# Fitting a nanobody to a helix and a strand

A binding site that combines a helix with a strand poses two chemical problems. The helix presents side chains that need partners of matching shape, while the strand offers backbone groups that form hydrogen bonds only at the right distance and angle. Our target, an acyltransferase sequence from Bacillaceae, has such a site.

Target sequence: MHFELLLEAILGQREIIHELECSICGFNETYYRDPVTKQSIGRACKTCNFVQKFEGVKLAEERAS

Starting nanobody: QVQLVESGGGSVQAGGSLRLSCAASGRTSSIYLMAWFRQAPGKERENVAVINWNSGRTYYAESVKGRFTISRDNAKNTVYLQMNSLKPEDTAVYYCAAYTGSGLFFRLSLDNFYWGQGTQVTVSS

Structure prediction before any mutation:
């Protein structure tokens, strides 16, 4: 499966911040930021085959402003 | 929604070539990936090639690397599969598939693709 192509298609240019335990499967997920602005742009878990894009949509527990 | 129409299938001798086409229509602005899959009788559908719709970056199954080429024409909303050096084991129904999405959460699953009806490719020895 073409997870790296999905990752590129959704997040574009990206820089790895770190890895954390995946809340779904318990394996690792990777967090990404924009290489220029250094803003967090998303996360992905290859084991679960998902990508989450961070586009300023705020969830109740994620609101900062 | 997206509609996909494949064409270009047929019968060919081993060592020959075929070119498949897949025209996309509908909400094509939401396409992230286009892909070719194939399914031989009694087997599960397998991915053959993928192309990133915007960047043109490609991926190939190991069994077809060096023989098959996926390409795109974004102006026509069409993807192609050039199949060279065909072998009898390439015999299958070939399906065009489109990965689309909206929102923030994207899962890579066969259930998240739109599918064409398929085109038969038969390679005889």
């Amino acid at each position: 499966m073409h997870f790296e192509l999905l990752l590129e298609a959704i997040l574009g240019q990206r820089e790895i911040i770190h890895e954390l335990e995946c809340s779904i499967c318990g394996f690792n997920e990777t967090y990404y930021r924009d290489p220029v602005t250094k803003q967090s742009i998303g996360r992905a878990c290859k084991t679960c085959n998902f990508v989450q894009k961070f586009e300023g949509v705020k969830l109740a527990e994620e609101r900062a402003s | 929604q997206v509609q996909l129409v494949e064409s270009g299938g047929g019968s060919v001798q081993a060592g020959g070539s075929l070119r498949l086409s897949c025209a996309a229509s509908g909400r094509t602005s939401s396409i992230y990936l286009m892909a070719w899959f194939r399914q031989a009788p009694g087997k599960e559908r397998e991915n053959v090639a993928v192309i990133n719709w915007n960047s043109g970056r490609t991926y190939y199954a190991e069994s077809v690397k060096g023989r098959f080429t996926i390409s795109r024409d974004n102006a026509k909303n069409t993807v192609y599969l050039q199949m060279n050096s065909l072998k009898p084991e390439d015999t299958a129904v070939y399906y065009c598939a489109a990965y689309t999405g909206s929102g923030l959460f994207f899962r890579l699953s066969l259930d998240n693709f739109y599918w064409g009806q398929g085109t038969q490719v038969t390679v005889s020895s």

Numbering runs sequentially along each chain and follows no antibody scheme. All structures and binding outcomes here are computed, and none has been measured.

At the start, the binder's CDR1 and CDR2 loops meet the target helix around L5, E8 and A9. In CDR3, binder residues L108, F106 and L104 make backbone hydrogen bonds with target N49, V51 and K53, respectively. Each design mutates the incumbent, the best sequence so far, and is compared with it.

## Design 1: R107N

R107N, in CDR3, is predicted to be helpful. Arginine hydrogen-bonds to the backbone of target C48, whereas the shorter, neutral asparagine rests against target N49. Nearby, binder L108 loses target F3 and rearranges its bonding to N49, and framework N47 gains target M1. The benefit may lie in this local resettling. R107N is carried forward.

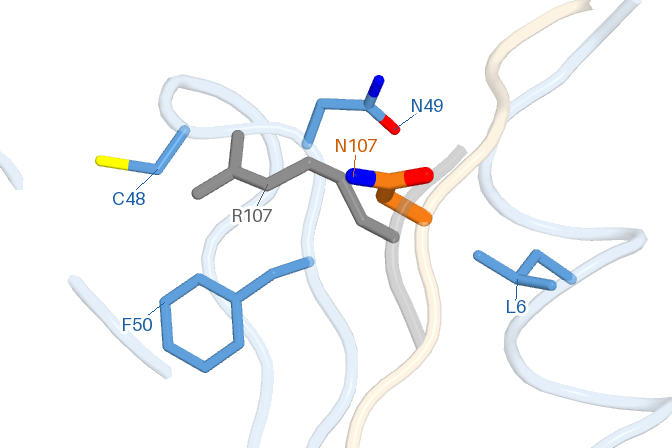
R107N beside target C48, N49 and F50, with the old side chain gray, the new one orange and target residues blue. In every panel, a dashed line is a polar contact in that particular model; only those that persist from model to model count as bonds in the text.

## Design 2: N107I+L108I

The pair N107I+L108I is predicted to be harmful. Residue 107 now only grazes target N49 and F50, while 108 trades target M1 for F3 and pairs backbones with N49. The pose shifts, costing binder N47 and V50 their contacts with M1, and binder Y59 its hydrogen bond to target H2. Neither mutation can be blamed separately.

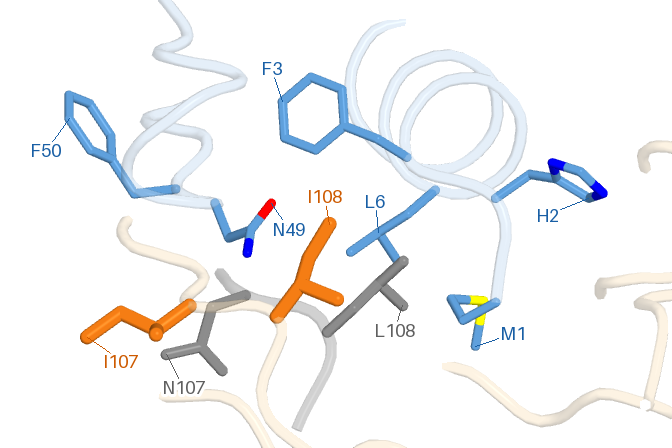
N107I+L108I with target M1, H2, F3, L6, N49 and F50.

## Design 3: L33P+F106W

For L33P+F106W, the prediction is very harmful, with no reliable placement of the binder. In the incumbent, CDR1 residue L33 touches target A9, and F106 touches target I10 while pairing with the V51 backbone. Proline restricts the backbone and tryptophan adds bulk, so either could be responsible.

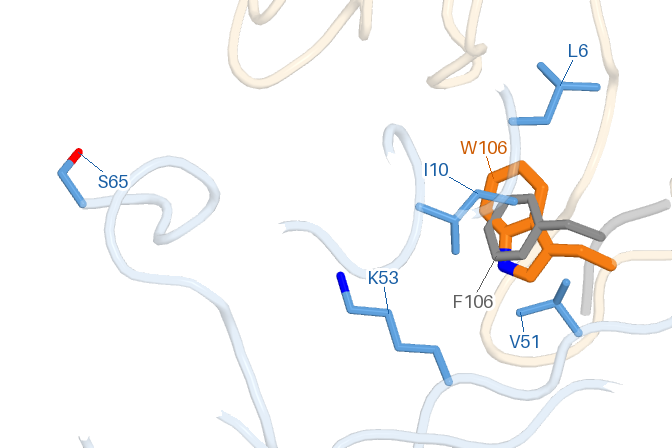
The F106W mutation with target L6, I10, V51, K53 and S65.

## Design 4: F106Y

On its own, F106Y is predicted to be harmful. Tyrosine keeps both the contact with target I10 and the backbone bond to V51, although binder Y59 loses its bond to target H2. The contacts explain little, but the added hydroxyl may sit poorly in a largely nonpolar spot.

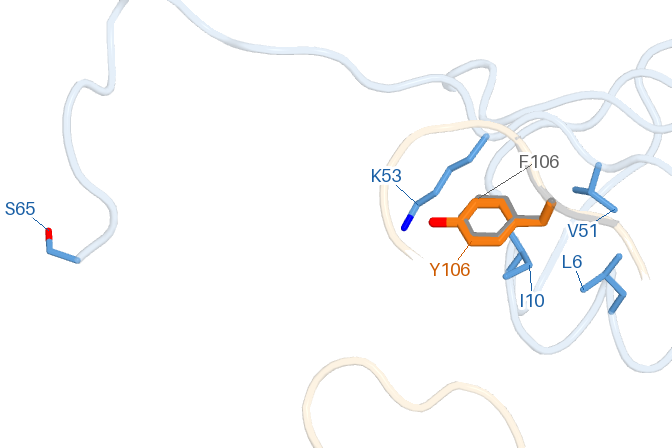
F106Y with target L6, I10, V51, K53 and S65.

## Design 5: Y59H+L108Y

Y59H+L108Y is predicted to be strongly harmful, leaving the pose uncertain. In the incumbent, Y59 in CDR2 lies against target H2 and L5, and L108 against target M1 and L6. Shrinking one side chain and enlarging the other could spoil the fit at either place.

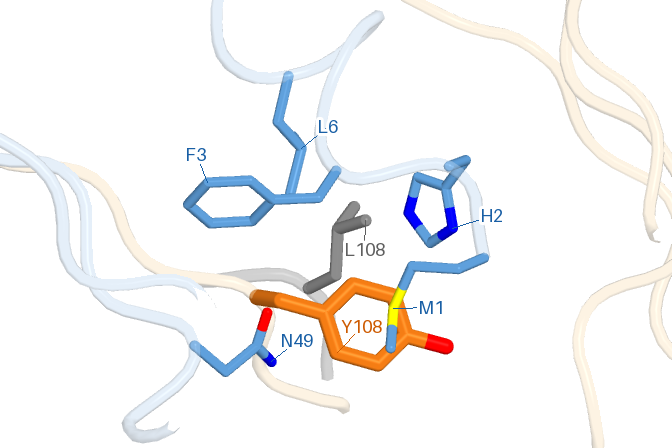
The L108Y mutation with target M1, H2, F3, L6 and N49.

## Design 6: N107D+L108S

The combination N107D+L108S is predicted to be very harmful, and no dependable complex emerges. Aspartate brings a charge to the position beside target N49, while serine removes the hydrocarbon that covered target M1 and L6. Either is a plausible cause.

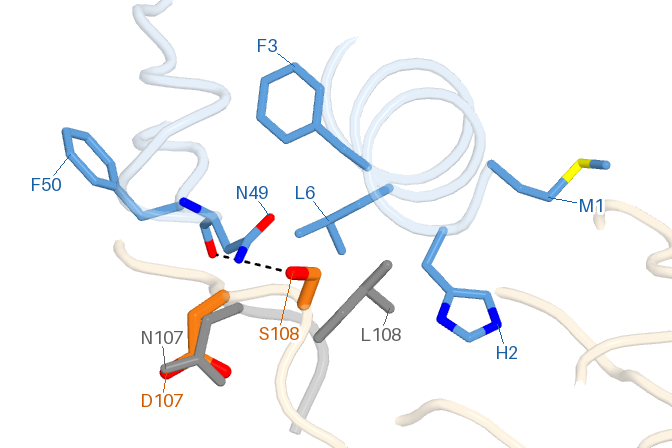
N107D+L108S with target M1, H2, F3, L6, N49 and F50.

## Design 7: L104V

Shortening a CDR3 side chain with L104V is predicted to be harmful. Valine retains the backbone bond to target K53 and the contact with E55, but no longer nestles against K53. Leucine's extra reach probably lets it cover the hydrocarbon part of that lysine.

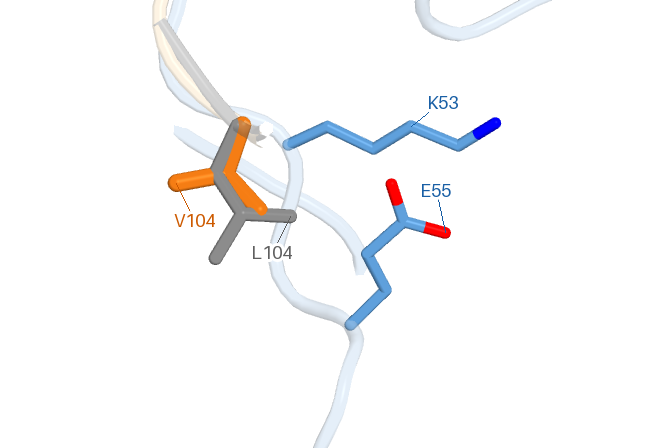
L104V beside target K53 and E55.

## Design 8: L108V

L108V is predicted to be helpful. Leucine touched target M1 and L6 and bonded to N49. Valine sits among target F3, L6 and N49, pairs backbones with N49 and adds a backbone hydrogen bond to H2.

The pose shifts as well. Framework F37 gains target H2 and framework N47 gains H2 and L5, while binder Y32 and L33 draw away from target A9. A compact, strand-favoring side chain may let the binder seat more closely here. Isoleucine made similar contacts in design 2, but came with a second mutation. L108V joins the incumbent.

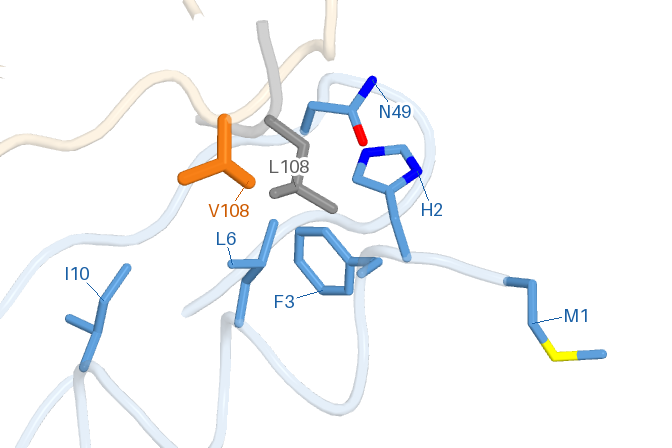
L108V with target M1, H2, F3, L6, I10 and N49.

## Design 9: S109L

Next, S109L is predicted to be severely harmful, and the binder has no trustworthy pose. The original serine in CDR3 lies against target N49. A larger, nonpolar side chain may disturb the loop right beside its backbone pairing.

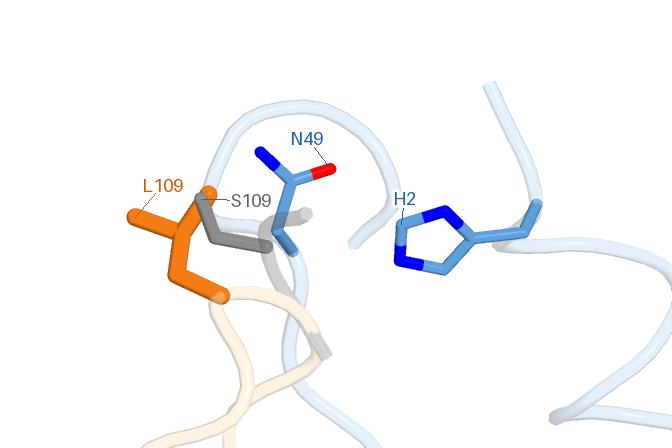
S109L near target H2 and N49.

## Design 10: Y32M

In CDR1, Y32M is predicted to be very harmful. Tyrosine only brushes target I10 and K53, and methionine makes no consistent contact. Binder Y59 also loses a hydrogen bond to target E61. These small changes hardly explain so large an effect, though the ring may help shape the binder's own loops.

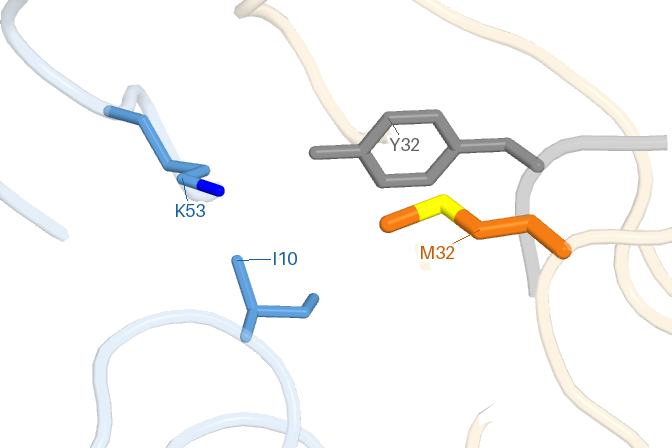
Y32M near target I10 and K53.

## Design 11: V50F

The CDR2 mutation V50F is predicted to be strongly harmful. Valine touches target L5 and A9, whereas phenylalanine touches L5 and E8 in a shifted pose. Binder R57 swaps target E61 for a salt bridge with E8, and binder Y32 and Y99 gain helix contacts, but framework N47 loses target H2 and L5. The ring seems to push the binder into a poorer seat, despite the new contacts.

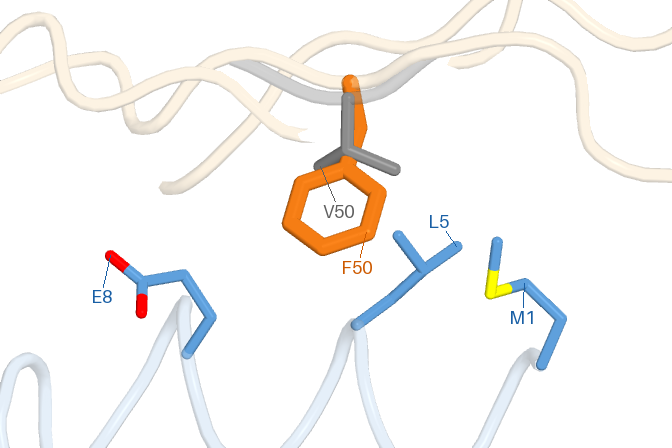
V50F with target M1, L5 and E8, the old binder being laid onto the new pose.

## Design 12: F106W

Tested alone, F106W is predicted to be very harmful, with no credible pose. The incumbent's phenylalanine fits among target I10, V51 and K53, where helix and strand meet. Since tyrosine also fared worse, this space appears to suit an unadorned phenyl ring. Tryptophan could likewise account for design 3, though L33P remains untested alone.

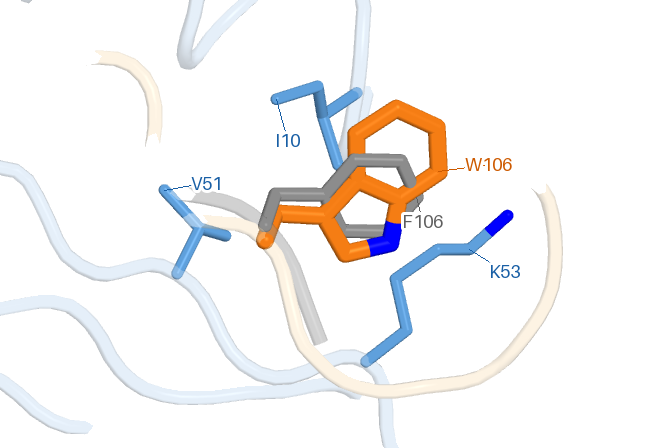
F106W among target I10, V51 and K53.

## Design 13: N52K+F105E

Together, N52K+F105E are predicted to be helpful. In CDR2, asparagine scarcely reached target A9, whereas lysine lies against it and hydrogen-bonds to its backbone. In CDR3, glutamate keeps phenylalanine's contact with target F50 but gives up Q52. Binder L33 also gains target L6. The lysine's bond is an appealing explanation, but neither mutation is isolated. Both are carried forward.

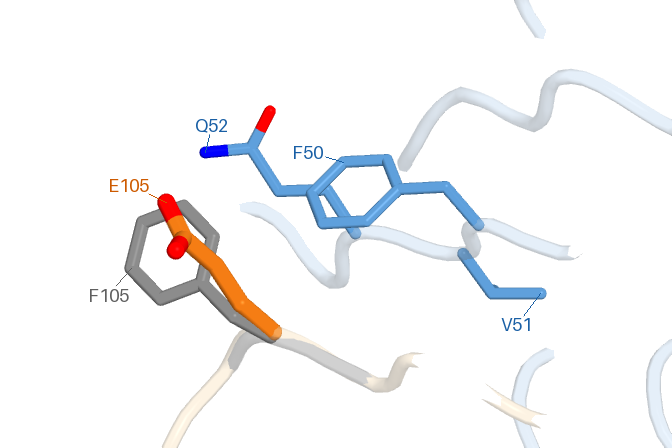
The F105E mutation beside target F50, V51 and Q52.

## Design 14: S109F

S109F is predicted to be highly harmful. The ring keeps serine's contact with target N49 and adds F50, and binder V50 regains target A9. However, binder F37, K52 and L104 lose their snug contacts with target H2, A9 and K53, respectively. As with leucine, bulk at 109 seems to unsettle the wider interface.

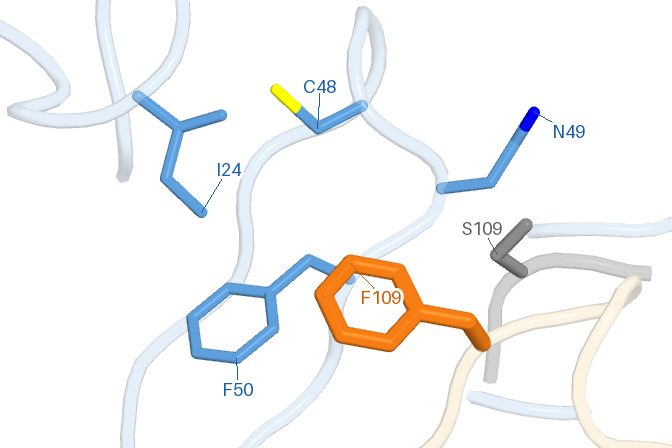
S109F with target I24, C48, N49 and F50, the old binder being laid onto the new pose.

## Design 15: Y59D

With Y59D, the predicted effect is very harmful, and the binder's placement becomes unreliable. Tyrosine covers target L5, E8 and A9 and hydrogen-bonds to E61. Aspartate is probably too short for either role, and it would put a negative charge near two glutamates.

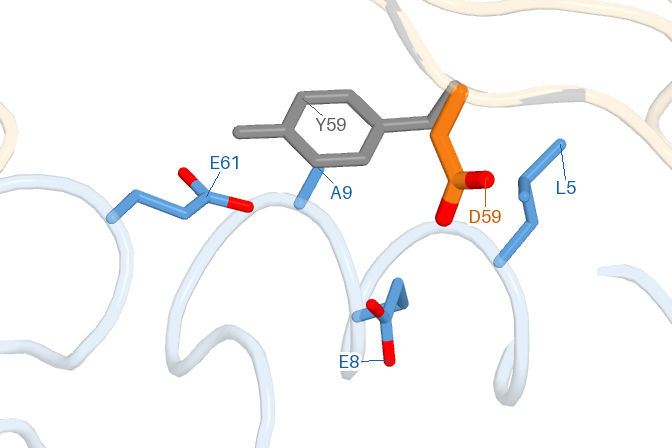
Y59D near target L5, E8, A9 and E61, with the variant laid onto the earlier design's pose.

## Design 16: L33W+L110Q

L33W+L110Q is predicted to be severely harmful, yielding no convincing complex. Binder L33 had touched target L6, and L110 in CDR3 had touched target H2. Crowding by tryptophan or the loss of a nonpolar contact to glutamine could each explain the result.

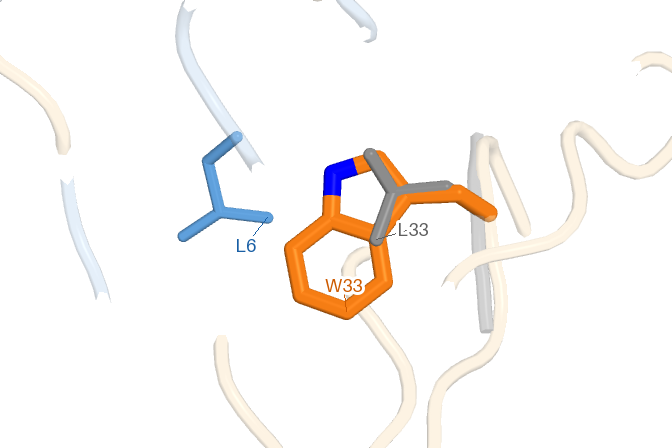
The L33W mutation near target L6, with the variant laid onto the earlier design's pose.

## Design 17: F113W

F113W, in CDR3, is predicted to be harmless, with no clear gain. Both rings touch target L6. Binder L104 picks up target F54 while binder L33 loses L6, perhaps an even exchange. The incumbent keeps phenylalanine.

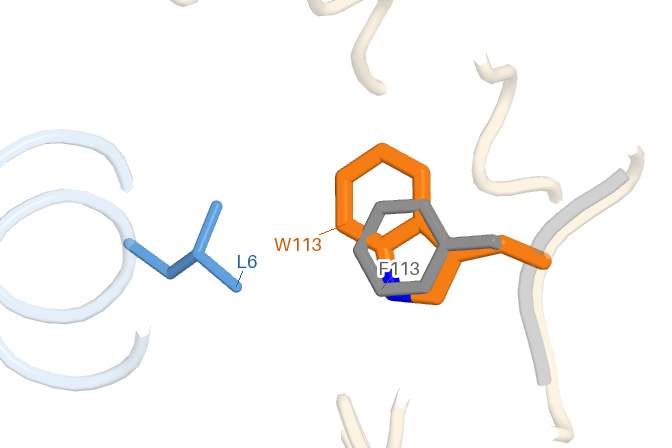
F113W against target L6.

## What this target wants from a binder

The best design is design 13, which carries N52K, F105E, R107N and L108V. It has a confidently modelled interface and is predicted to bind far better than the starting nanobody.

Final sequence: QVQLVESGGGSVQAGGSLRLSCAASGRTSSIYLMAWFRQAPGKERENVAVIKWNSGRTYYAESVKGRFTISRDNAKNTVYLQMNSLKPEDTAVYYCAAYTGSGLEFNVSLDNFYWGQGTQVTVSS

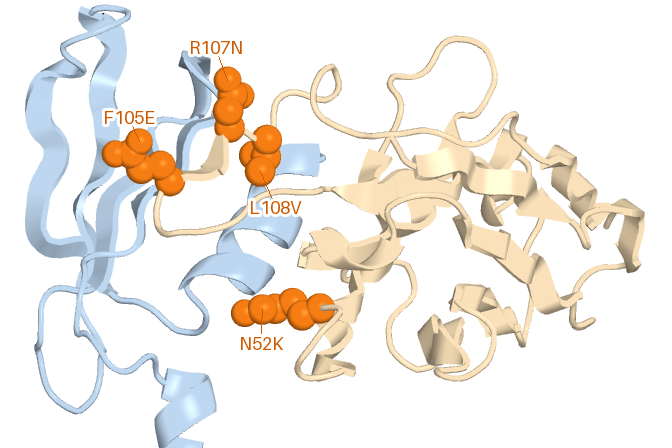
The final complex, with the target pale blue, the binder pale orange and side chains that differ from the start shown as orange spheres.

Along the target strand, the predictions favor backbone pairing from binder positions 104, 106 and 108, each with a well-fitted nonpolar side chain. That means leucine against target K53, phenylalanine between I10 and V51, and valine beside F3 and L6. Nearby, they favor asparagine over arginine at binder position 107 and a small serine at 109.

Along the helix, they favor the binder's compact V50 against target L5, and its Y59 spanning L5, E8 and A9 while bonding to E61. Binder K52 and E105 are supported only as a pair. Binder F37, N47 and L110 surround target H2, and either tested aromatic ring at binder position 113 serves against target L6.

The predictions argue against added bulk at binder positions 50, 106 and 109, a shorter side chain at 104, aspartate at 59, and methionine in place of the lightly contacting Y32. A new contact appears worthwhile only when the binder stays well seated on both helix and strand.